# Nanobody mutations against a Thermotogae repeat domain protein

The target was a bacterial repeat domain-containing protein from Thermotogae, and its sequence here may represent one domain of that protein.

Target sequence: MRNGWYTDGEKLSEDLPYTFNTSDWLPTQGVTDTLPIVAWFPPVFYHFNVVANPPEGGEVMESGVFIYGAPMTLGAIPNDNYVFRNWTFEGAEFSDNPLWEGNSTFFLARSTCIGCTEFTIVGNFDLDVPDTITVNLRAEPPEGGEVSGGGKFSKGSSTTISAVPNSGYEFSGWYFDPCGSPFSDSQTLTLSNLQVDWALFASFHKPF

The site was a patch of loops and strand near the target's C-terminus, where aromatic side chains lay among polar and acidic ones. The binder was a 112-residue nanobody (VHH).

Starting sequence: EVQLVESGGGLVQAGGSLRLSCVASGIIISRSLMAWYRQPPGNERDWVATIPGDQLYYADSVKGRFTVSRDNAKNTLYLQMNSLEPEDTATYYCWDNKNDIWGQGTLVTVSS

Structure prediction before any mutation:
């Protein structure tokens, strides 16, 4: 059923404004009568499809059916390795809410597209890749020697780490874990193409 | 909460192959320094292999026989073990350097 002017369930016109001649409705007798004319505006239901881009980037909500002007809530939960970027929309303008970058937001379900009932809202995710890398170094025991070459670095850069025993100590190796075998037995070691954080310790021992 | 779960261990004859898996949750393994360790029966844990980003590091005892890799989409670390020797018999653990978290381990037994 389309918008229009009706009387007694019968469609009169779709015009805005509607003009009619009152003489077409005058009573034939000396009786006063009322002509009920009703503007009919049936509710418009919208089907929103809320999808993730890329699909593996996260979970998005909430797809559903909404009446014209109803508030609609969007939510996004990133998967591991992803961060939420923004919402994008295909079709006509839908919102008085300017916050398209929040992973939790809402807007009013309004469309200027006459006859459009299905719409797609895209939650966009990006890989969360840090710009900097930390190389944490320590000596074990702390008095056993000096370590250098740690700190904060740009991803993809290189550093040379160094361990110098203090008097009375000898270098035992670089370790990731206090237990087990060493990662390297070299006092000087170059860490190339840093892509992730490092945590190492230089082990020192008393030979006597 | 960080969890690491190893699987793929078992009994294999010398010269055989096994592939171990470590499924991680609560961390992103592509952004972590991940490693494999092994503990032979009655001995201490030994470092086996490390994958910091795209670079691969191996203990001398496993170079050329073992390959570490990861699948970022599955958040899973792998250890491909070829040309297995009885000396490779151990419980194998995956480890996260940043959080100092160990898996529960998977037993590999290599028979002669």
């Amino acid at each position: 059923m389309r918008n229009g002017w009706y009387t007694d369930g019968e469609k009169l016109s779709e015009d805005l404004p509607y003009t009619f001649n009152t003489s077409d409705w005058l009573p034939t007798q000396g009786v006063t009568d009322t002509l009920p004319i009703v503007a009919w505006f049936p509710p418009v239901f919208y089907h929103f499809n809320v999808v993730a881009n890329p699909p593996e980037g996260g979970e998005v909500m909430e797809s559903g059916v909404f009446i014209y002007g109803a508030p609609m809530t969007l939510g996004a939960i990133p998967n591991d390795n992803y961060v939420f970027r923004n919402w994008t929309f295909e079709g006509a303008e839908f919102s008085d809410n300017p916050l398209w970058e929040g992973n939790s937001t809402f807007f009013l379900a309004r469309s200027t597209c006459i006859g459009c009932t299905e719409f797609t809202i895209v939650g966009n995710f990006d890989l969360d890749v840090p710009d900097t890398i930390t190389v944490n170094l320590r000596a074990e025991p702390p008095e056993g020697g000096e370590v250098s070459g740690g700190g904060k670095f740009s991803k993809g850069s290189s550093t040379t780490i160094s361990a110098v025993p203090n008097s009375g100590y000898e270098f035992s190796g670089w370790y990731f874990d206090p237990c087990g075998s060493p990662f390297s037995d070299s006092q000087t070691l170059t860490l190339s193409n840093l892509q992730v954080d490092w945590a190492l310790f230089a082990s020192f021992h008393k030979p006597f | 909460e960080v969890q690491l779960v190893e699987s793929g261990g078992g009994l294999v004859q010398a010269g055989g192959s096994l592939r171990l898996s470590c499924v991680a949750s609560g961390i992103i393994i592509s952004r972590s320094l991940m490693a494999w360790y092994r503990q032979p029966p009655g001995n201490e844990r030994d470092w086996v292999a490390t994958i910091p980003g795209d670079q691969l590091y191996y203990a001398d005892s496993v170079k050329g026989r073992f390959t570490v890799s990861r699948d970022n989409a599955k958040n899973t670390l792998y250890l491909q073990m070829n040309s297995l020797e009885p000396e490779d018999t151990a419980t194998y653990y995956c480890w996260d350097n940043k959080n100092d978290i160990w898996g529960q381990g998977t037993l590999v037994t290599v028979s002669s």

Numbering is sequential along each chain and follows no antibody scheme. All structures and outcomes were computed, not measured, with a model's score for the interface serving as the prediction of binding.

At the start, binder L33, T50 and W95 lay against target F176, binder L33, P52 and Y57 against target W198, and binder W47 and Y57 against target F183. Binder R31 and N97 hydrogen-bonded to the target backbone at D128 and A199, respectively. Each variant was made from, and compared with, the best design so far, called the incumbent.

## 1. P52->W

P52->W scored far below the starting design, which remained the incumbent. In CDR2, P52 had rested against target W198, and with tryptophan there the binder could not be placed with confidence. The large indole probably did not fit the space that the compact proline ring had occupied.

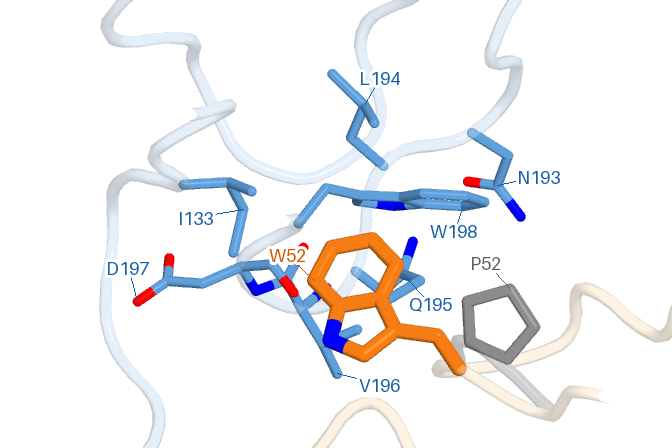
P52->W is overlaid on the earlier pose near target Q195, V196 and W198, with the old side chain gray, the new one orange and target residues blue. Throughout, dashed lines are the polar contacts of just the one model drawn; only those that persist from model to model count as bonds in the text.

## 2. L33->F + D54->E

L33->F + D54->E scored about level with the incumbent and was not kept. In CDR1, F33 retained leucine's contacts with target F176 and W198 and added V196 as the pose shifted. In CDR2, D54 had grazed target Q195, whereas E54 found no lasting partner. The hydrophobic patch apparently accepted a phenyl ring, though the pair brought no net benefit.

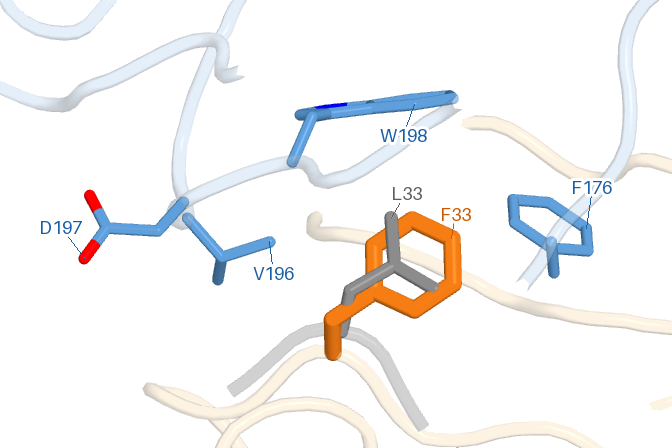
L33->F is shown with target F176, V196, D197 and W198.

## 3. S32->G + K98->Y

S32->G + K98->Y left the score essentially unchanged, and the incumbent stayed. CDR1 position 32 skimmed target V196 before and after, while CDR3 position 98 lost its faint contact with target D197. Elsewhere, binder R31 reached target N81 and binder R45 formed a backbone hydrogen bond with target G180, but binder Q55 stopped packing against target S192.

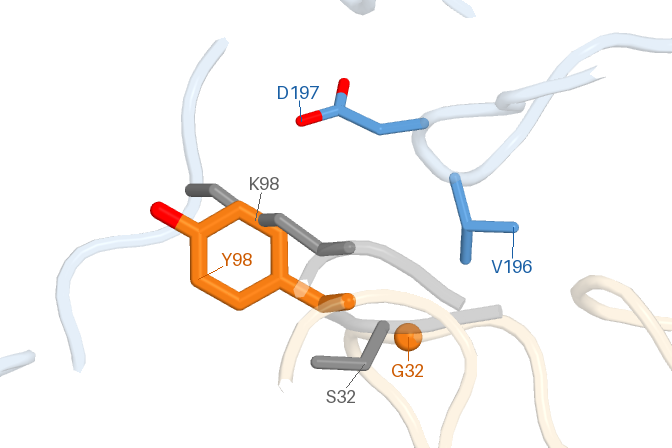
S32->G and K98->Y are shown beside target V196 and D197.

## 4. G53->D + D54->A

G53->D + D54->A was far inferior by the score and was dropped. Both CDR2 residues had only brushed target Q195, with G53 also near V196, yet the variant had no reliable pose. Such light contacts do not explain the loss, although an altered loop shape is one possibility.

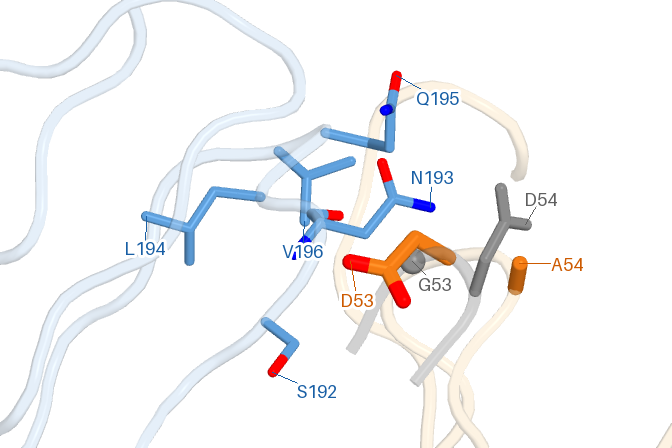
G53->D and D54->A are shown with the target stretch from S192 to V196.

## 5. Q55->T

Q55->T scored on a par with the incumbent and was not adopted. The CDR2 glutamine had packed against target S192, while the shorter threonine only just reached S192 and N193. Binder R31 gained a contact with target L127. The glutamine's packing therefore seemed to be worth little, or to be easily offset.

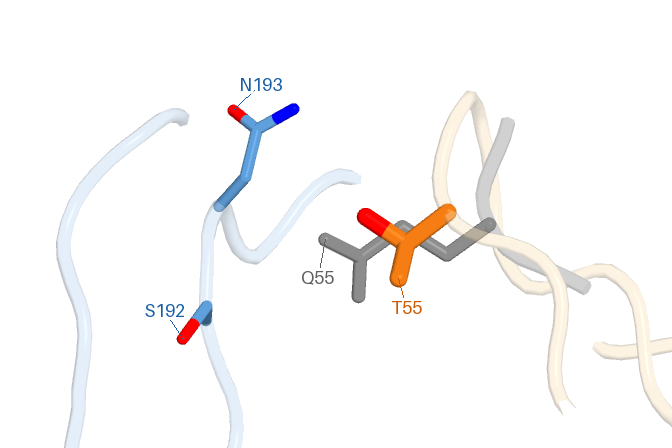
Q55->T is shown next to target S192 and N193.

## 6. I28->W + G53->R

With I28->W + G53->R, the design scored far below the incumbent and was discarded. I28 in CDR1 had made no stable target contact, and G53 had lightly touched target Q195 and V196. No dependable pose emerged. Either bulky replacement could have crowded the interface or distorted its loop, and their effects could not be separated.

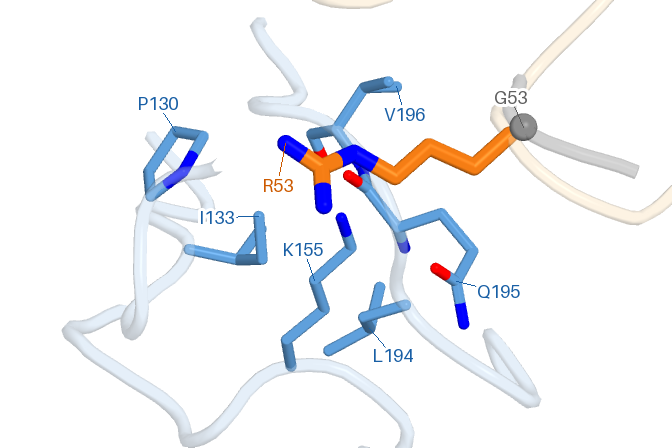
G53->R is overlaid on the earlier pose among target P130, I133, K155, Q195 and V196.

## 7. N97->Q

N97->Q scored far above the incumbent and replaced it. Like asparagine, the CDR3 glutamine packed against target A199 and hydrogen-bonded to its backbone, while binder R31 gained a contact with target N81. These similar contacts do not account for so large a gain. The extra methylene may have let the amide meet the target strand with better geometry.

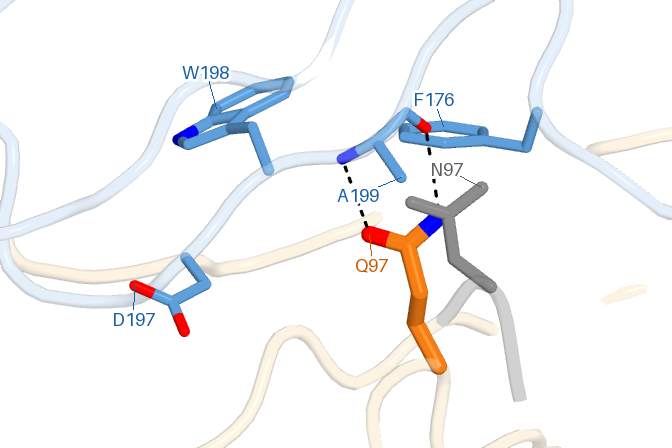
N97->Q is shown with target F176, D197, W198 and A199.

## 8. L33->P + T50->L

L33->P + T50->L proved far inferior by the score and was set aside. P33 touched target F176 and V196 but lost leucine's contact with W198. In CDR2, L50 kept threonine's contact with target F176 and added F183.

The pose shifted, so that binder framework residues Y37 and D46 gained hydrogen bonds while binder W47 lost its contacts with target F176 and S181. Poorer packing on the target's aromatic rings, or proline's constraint on the backbone, may have outweighed the gains.

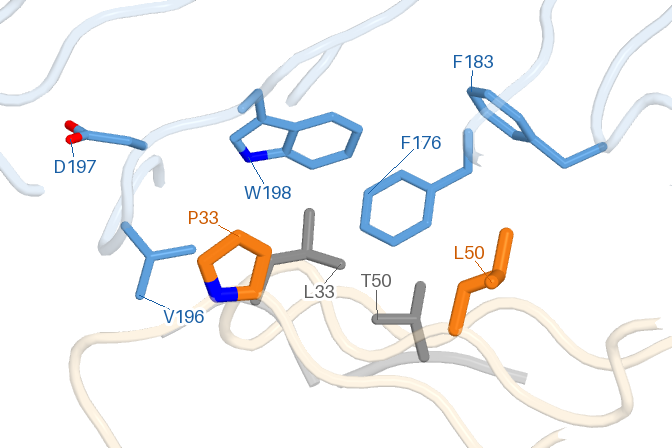
L33->P and T50->L are shown with target F176, F183, V196 and W198.

## 9. P52->A + Y57->F

P52->A + Y57->F was superior by the score, and both mutations joined Q97 in the incumbent. The two CDR2 positions kept their partners, with A52 against target W198 and F57 against target F183 and W198. Binder Y37 gained a hydrogen bond to the backbone of target D177, and binder D46 stopped packing against target S181.

Removing the tyrosine hydroxyl may have suited this nonpolar surface, or alanine may have relaxed the loop. Neither mutation was tested alone.

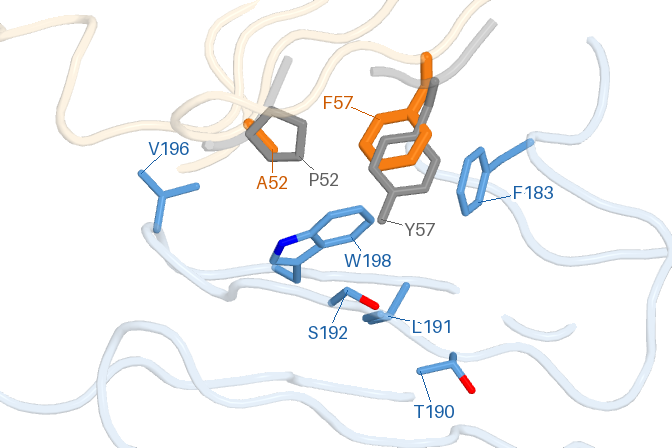
P52->A and Y57->F are shown with target F183, S192, V196 and W198.

## 10. G53->E

G53->E made no appreciable difference to the score and was not carried forward. Glutamate packed against target Q195, which glycine had merely grazed, and binder R45 and D46 gained hydrogen bonds to the target backbone at G180 and S181. Glycine was thus not essential here, at least beside A52, so variants 4 and 6 did not imply a general ban on side chains at this position.

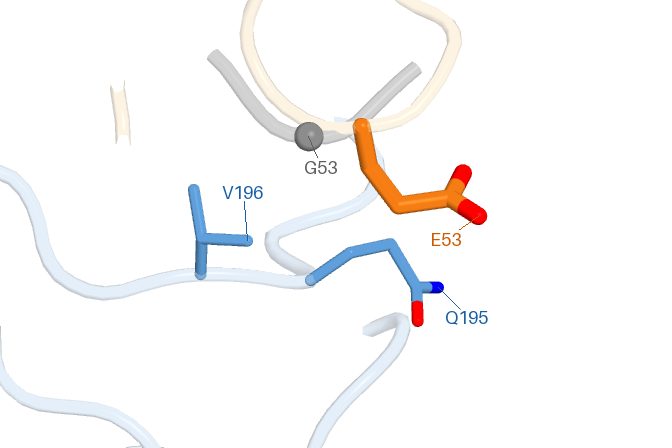
G53->E is shown beside target Q195 and V196.

## 11. Q55->L + W95->V

The incumbent stood after Q55->L + W95->V scored far below it. L55 packed against target W198, where glutamine had skimmed S192 and N193. In CDR3, however, V95 lost tryptophan's contacts with target F176 and D177. Binder Q97 also came away from target A199, and binder Y37 lost its hydrogen bond to target D177. Removal of the large ring was a plausible cause, though leucine may have contributed.

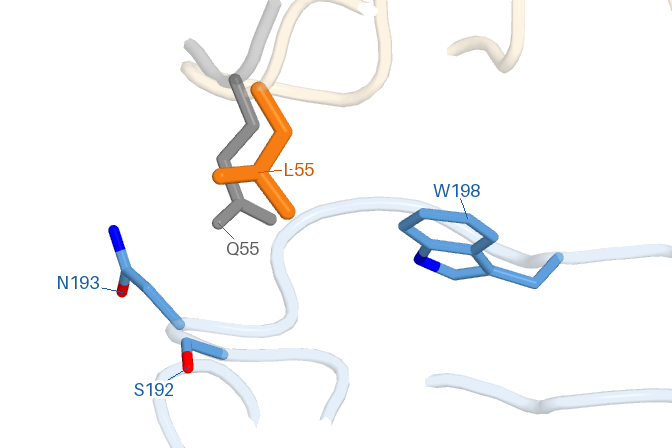
Q55->L is shown with target S192, N193 and W198.

## 12. R31->E + L33->R

By the score, R31->E + L33->R was far inferior, and it was not retained. In CDR1, R31 had lain against target V129, and L33 against target F176 and W198. The variant could not be positioned reliably. Burying arginine's charge in a hydrophobic patch was probably costly, and glutamate may also have been unwelcome on this acidic target.

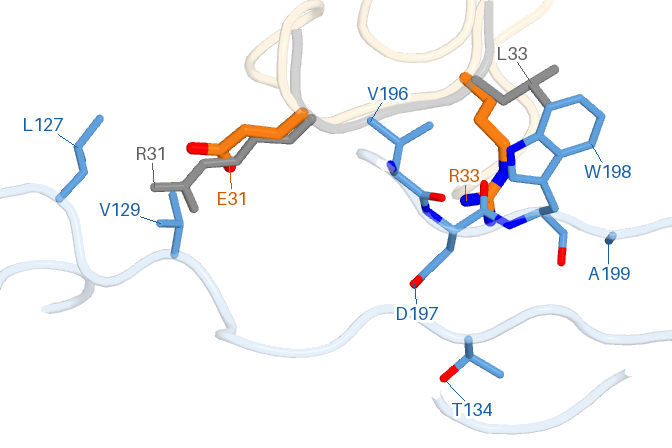
R31->E and L33->R are overlaid on the earlier pose near target L127, V129, D197 and W198.

## 13. S32->F + L33->Y

S32->F + L33->Y scored far below the incumbent and was dropped. S32 had been in marginal contact with target V196, while L33 had sat on the aromatic patch, and the variant gave no trustworthy pose. Since F33 had been tolerated in variant 2, the tyrosine hydroxyl may have been hard to bury, or two adjacent rings may have crowded CDR1.

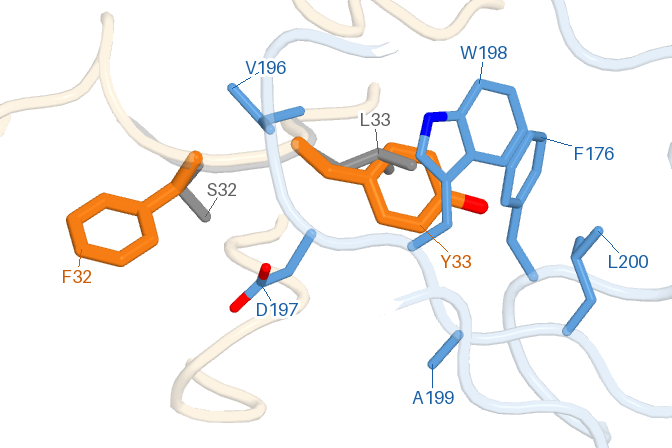
S32->F and L33->Y are overlaid on the earlier pose near target F176, V196 and W198.

## 14. S32->G + T50->G

S32->G + T50->G was inferior by the score, leaving the incumbent in place. G32 brushed target V196 and D197, while G50 gave up threonine's packing against target F176. Binder Y37 lost its contacts with target D177, although binder D46 gained some with target G180 and S181. Because S32->G had been part of a neutral pair earlier, the gap at position 50 was the likelier cause.

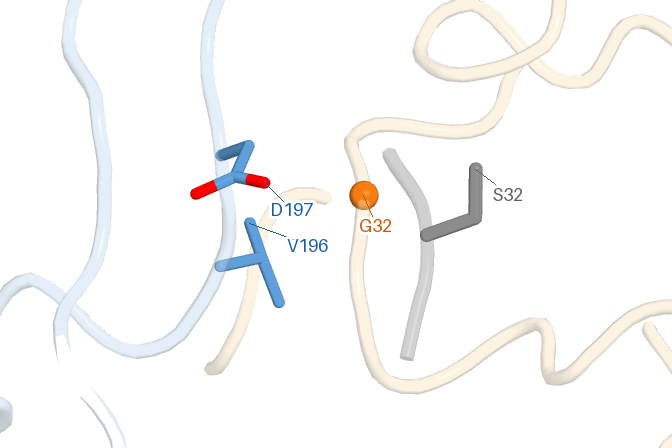
S32->G is shown beside target V196 and D197.

## 15. S32->F + Q55->E

S32->F + Q55->E scored above the incumbent, and both mutations were carried forward. F32, like serine, only grazed target V196. E55 packed against target N193 and hydrogen-bonded to it, where glutamine had made only glancing contact. Binder K98 gained a salt bridge with target D197, binder D46 bonded to the backbone of target S181, and binder D100 no longer sat near the like charge of target D177.

These polar changes could explain the gain, but neither mutation was isolated. The result also suggested that F32 alone had not caused the loss in variant 13.

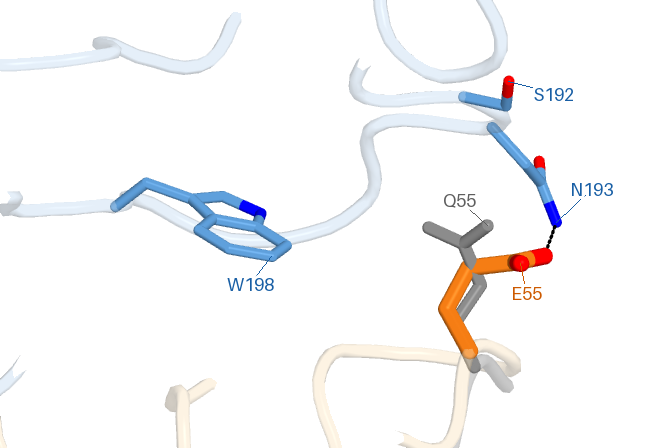
Q55->E is shown with target S192, N193 and W198.

## 16. R31->S + T50->Q

R31->S + T50->Q came out far inferior by the score and was rejected. R31 had contacted target V129 and T50 had contacted target F176, but the variant's placement was too uncertain to show new contacts. Serine may have been too short, or glutamine too long and polar for the space beside the aromatic ring.

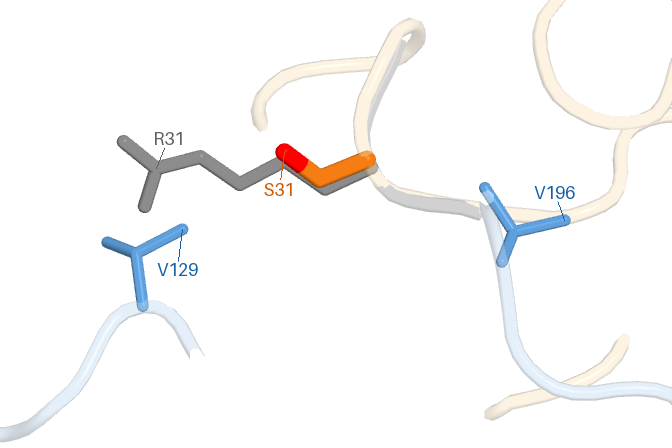
R31->S is overlaid on the earlier pose near target V129 and V196.

## 17. Q97->W

Q97->W scored far below the incumbent, so glutamine stayed. Tryptophan packed against target D197, W198 and A199 but lost the hydrogen bonds that Q97 by then made to the target backbone at F176 and A199. Binder W95 also lost contact with target D177. Broader packing, including new contacts with target L127 and C179 elsewhere, apparently could not replace a well-placed amide.

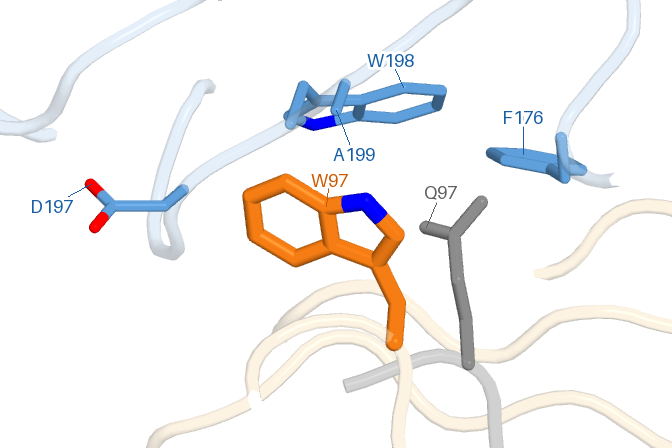
Q97->W is shown with target F176, D197, W198 and A199.

## 18. W95->Y

W95->Y was inferior by the score and was not kept. Tyrosine still packed against target D177 but no longer against F176. Binder Y37 also lost its packing with target D177, and binder D100 again approached that negative charge. The smaller ring probably could not span both target residues, in keeping with the loss of both contacts by valine in variant 11.

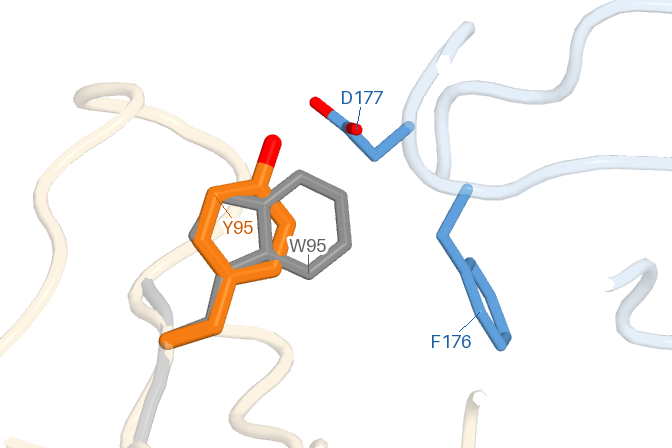
W95->Y is shown near target F176 and D177, with the old binder overlaid on the new pose.

## The final design and what the target favored

The best design was variant 15, which carried S32->F + P52->A + Q55->E + Y57->F + N97->Q. It scored far above the start, and its interface was predicted with confidence.

Final sequence: EVQLVESGGGLVQAGGSLRLSCVASGIIISRFLMAWYRQPPGNERDWVATIAGDELFYADSVKGRFTVSRDNAKNTLYLQMNSLEPEDTATYYCWDQKNDIWGQGTLVTVSS

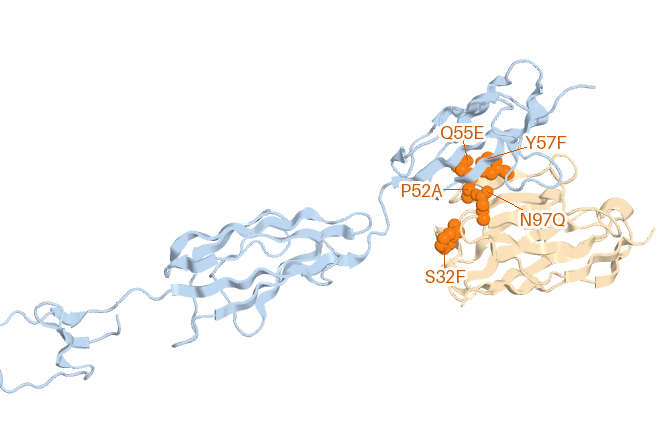
The whole final complex is shown with the target pale blue, the binder pale orange and the side chains that differ from the start as orange spheres.

The predictions favored close hydrophobic packing over target F176, F183 and W198. On the binder, this meant a nonpolar residue at 33 (leucine, with phenylalanine tolerated), a compact one at 52, an aromatic ring at 57 and tryptophan at 95, supported by framework W47. Threonine remained the preferred residue at 50, although its replacements were only tested in pairs.

Around that core, the predictions favored polar groups with suitable reach. The clearest case was binder Q97, whose hydrogen bonds went to the target backbone at F176 and A199. The final design also paired binder E55 with target N193, binder K98 with target D197, and framework Y37 and D46 with target D177 and S181. Binder positions 32 and 55 accepted varied side chains.

The single mutations that the predictions disfavored were tryptophan at binder position 52 or 97 and tyrosine at 95. Paired mutations argued, less directly, against proline, arginine or tyrosine at 33, valine at 95, aspartate or arginine at 53, and replacing R31. Added contacts did not improve predicted binding when they came at the expense of the existing aromatic packing or the hydrogen bonds made by Q97.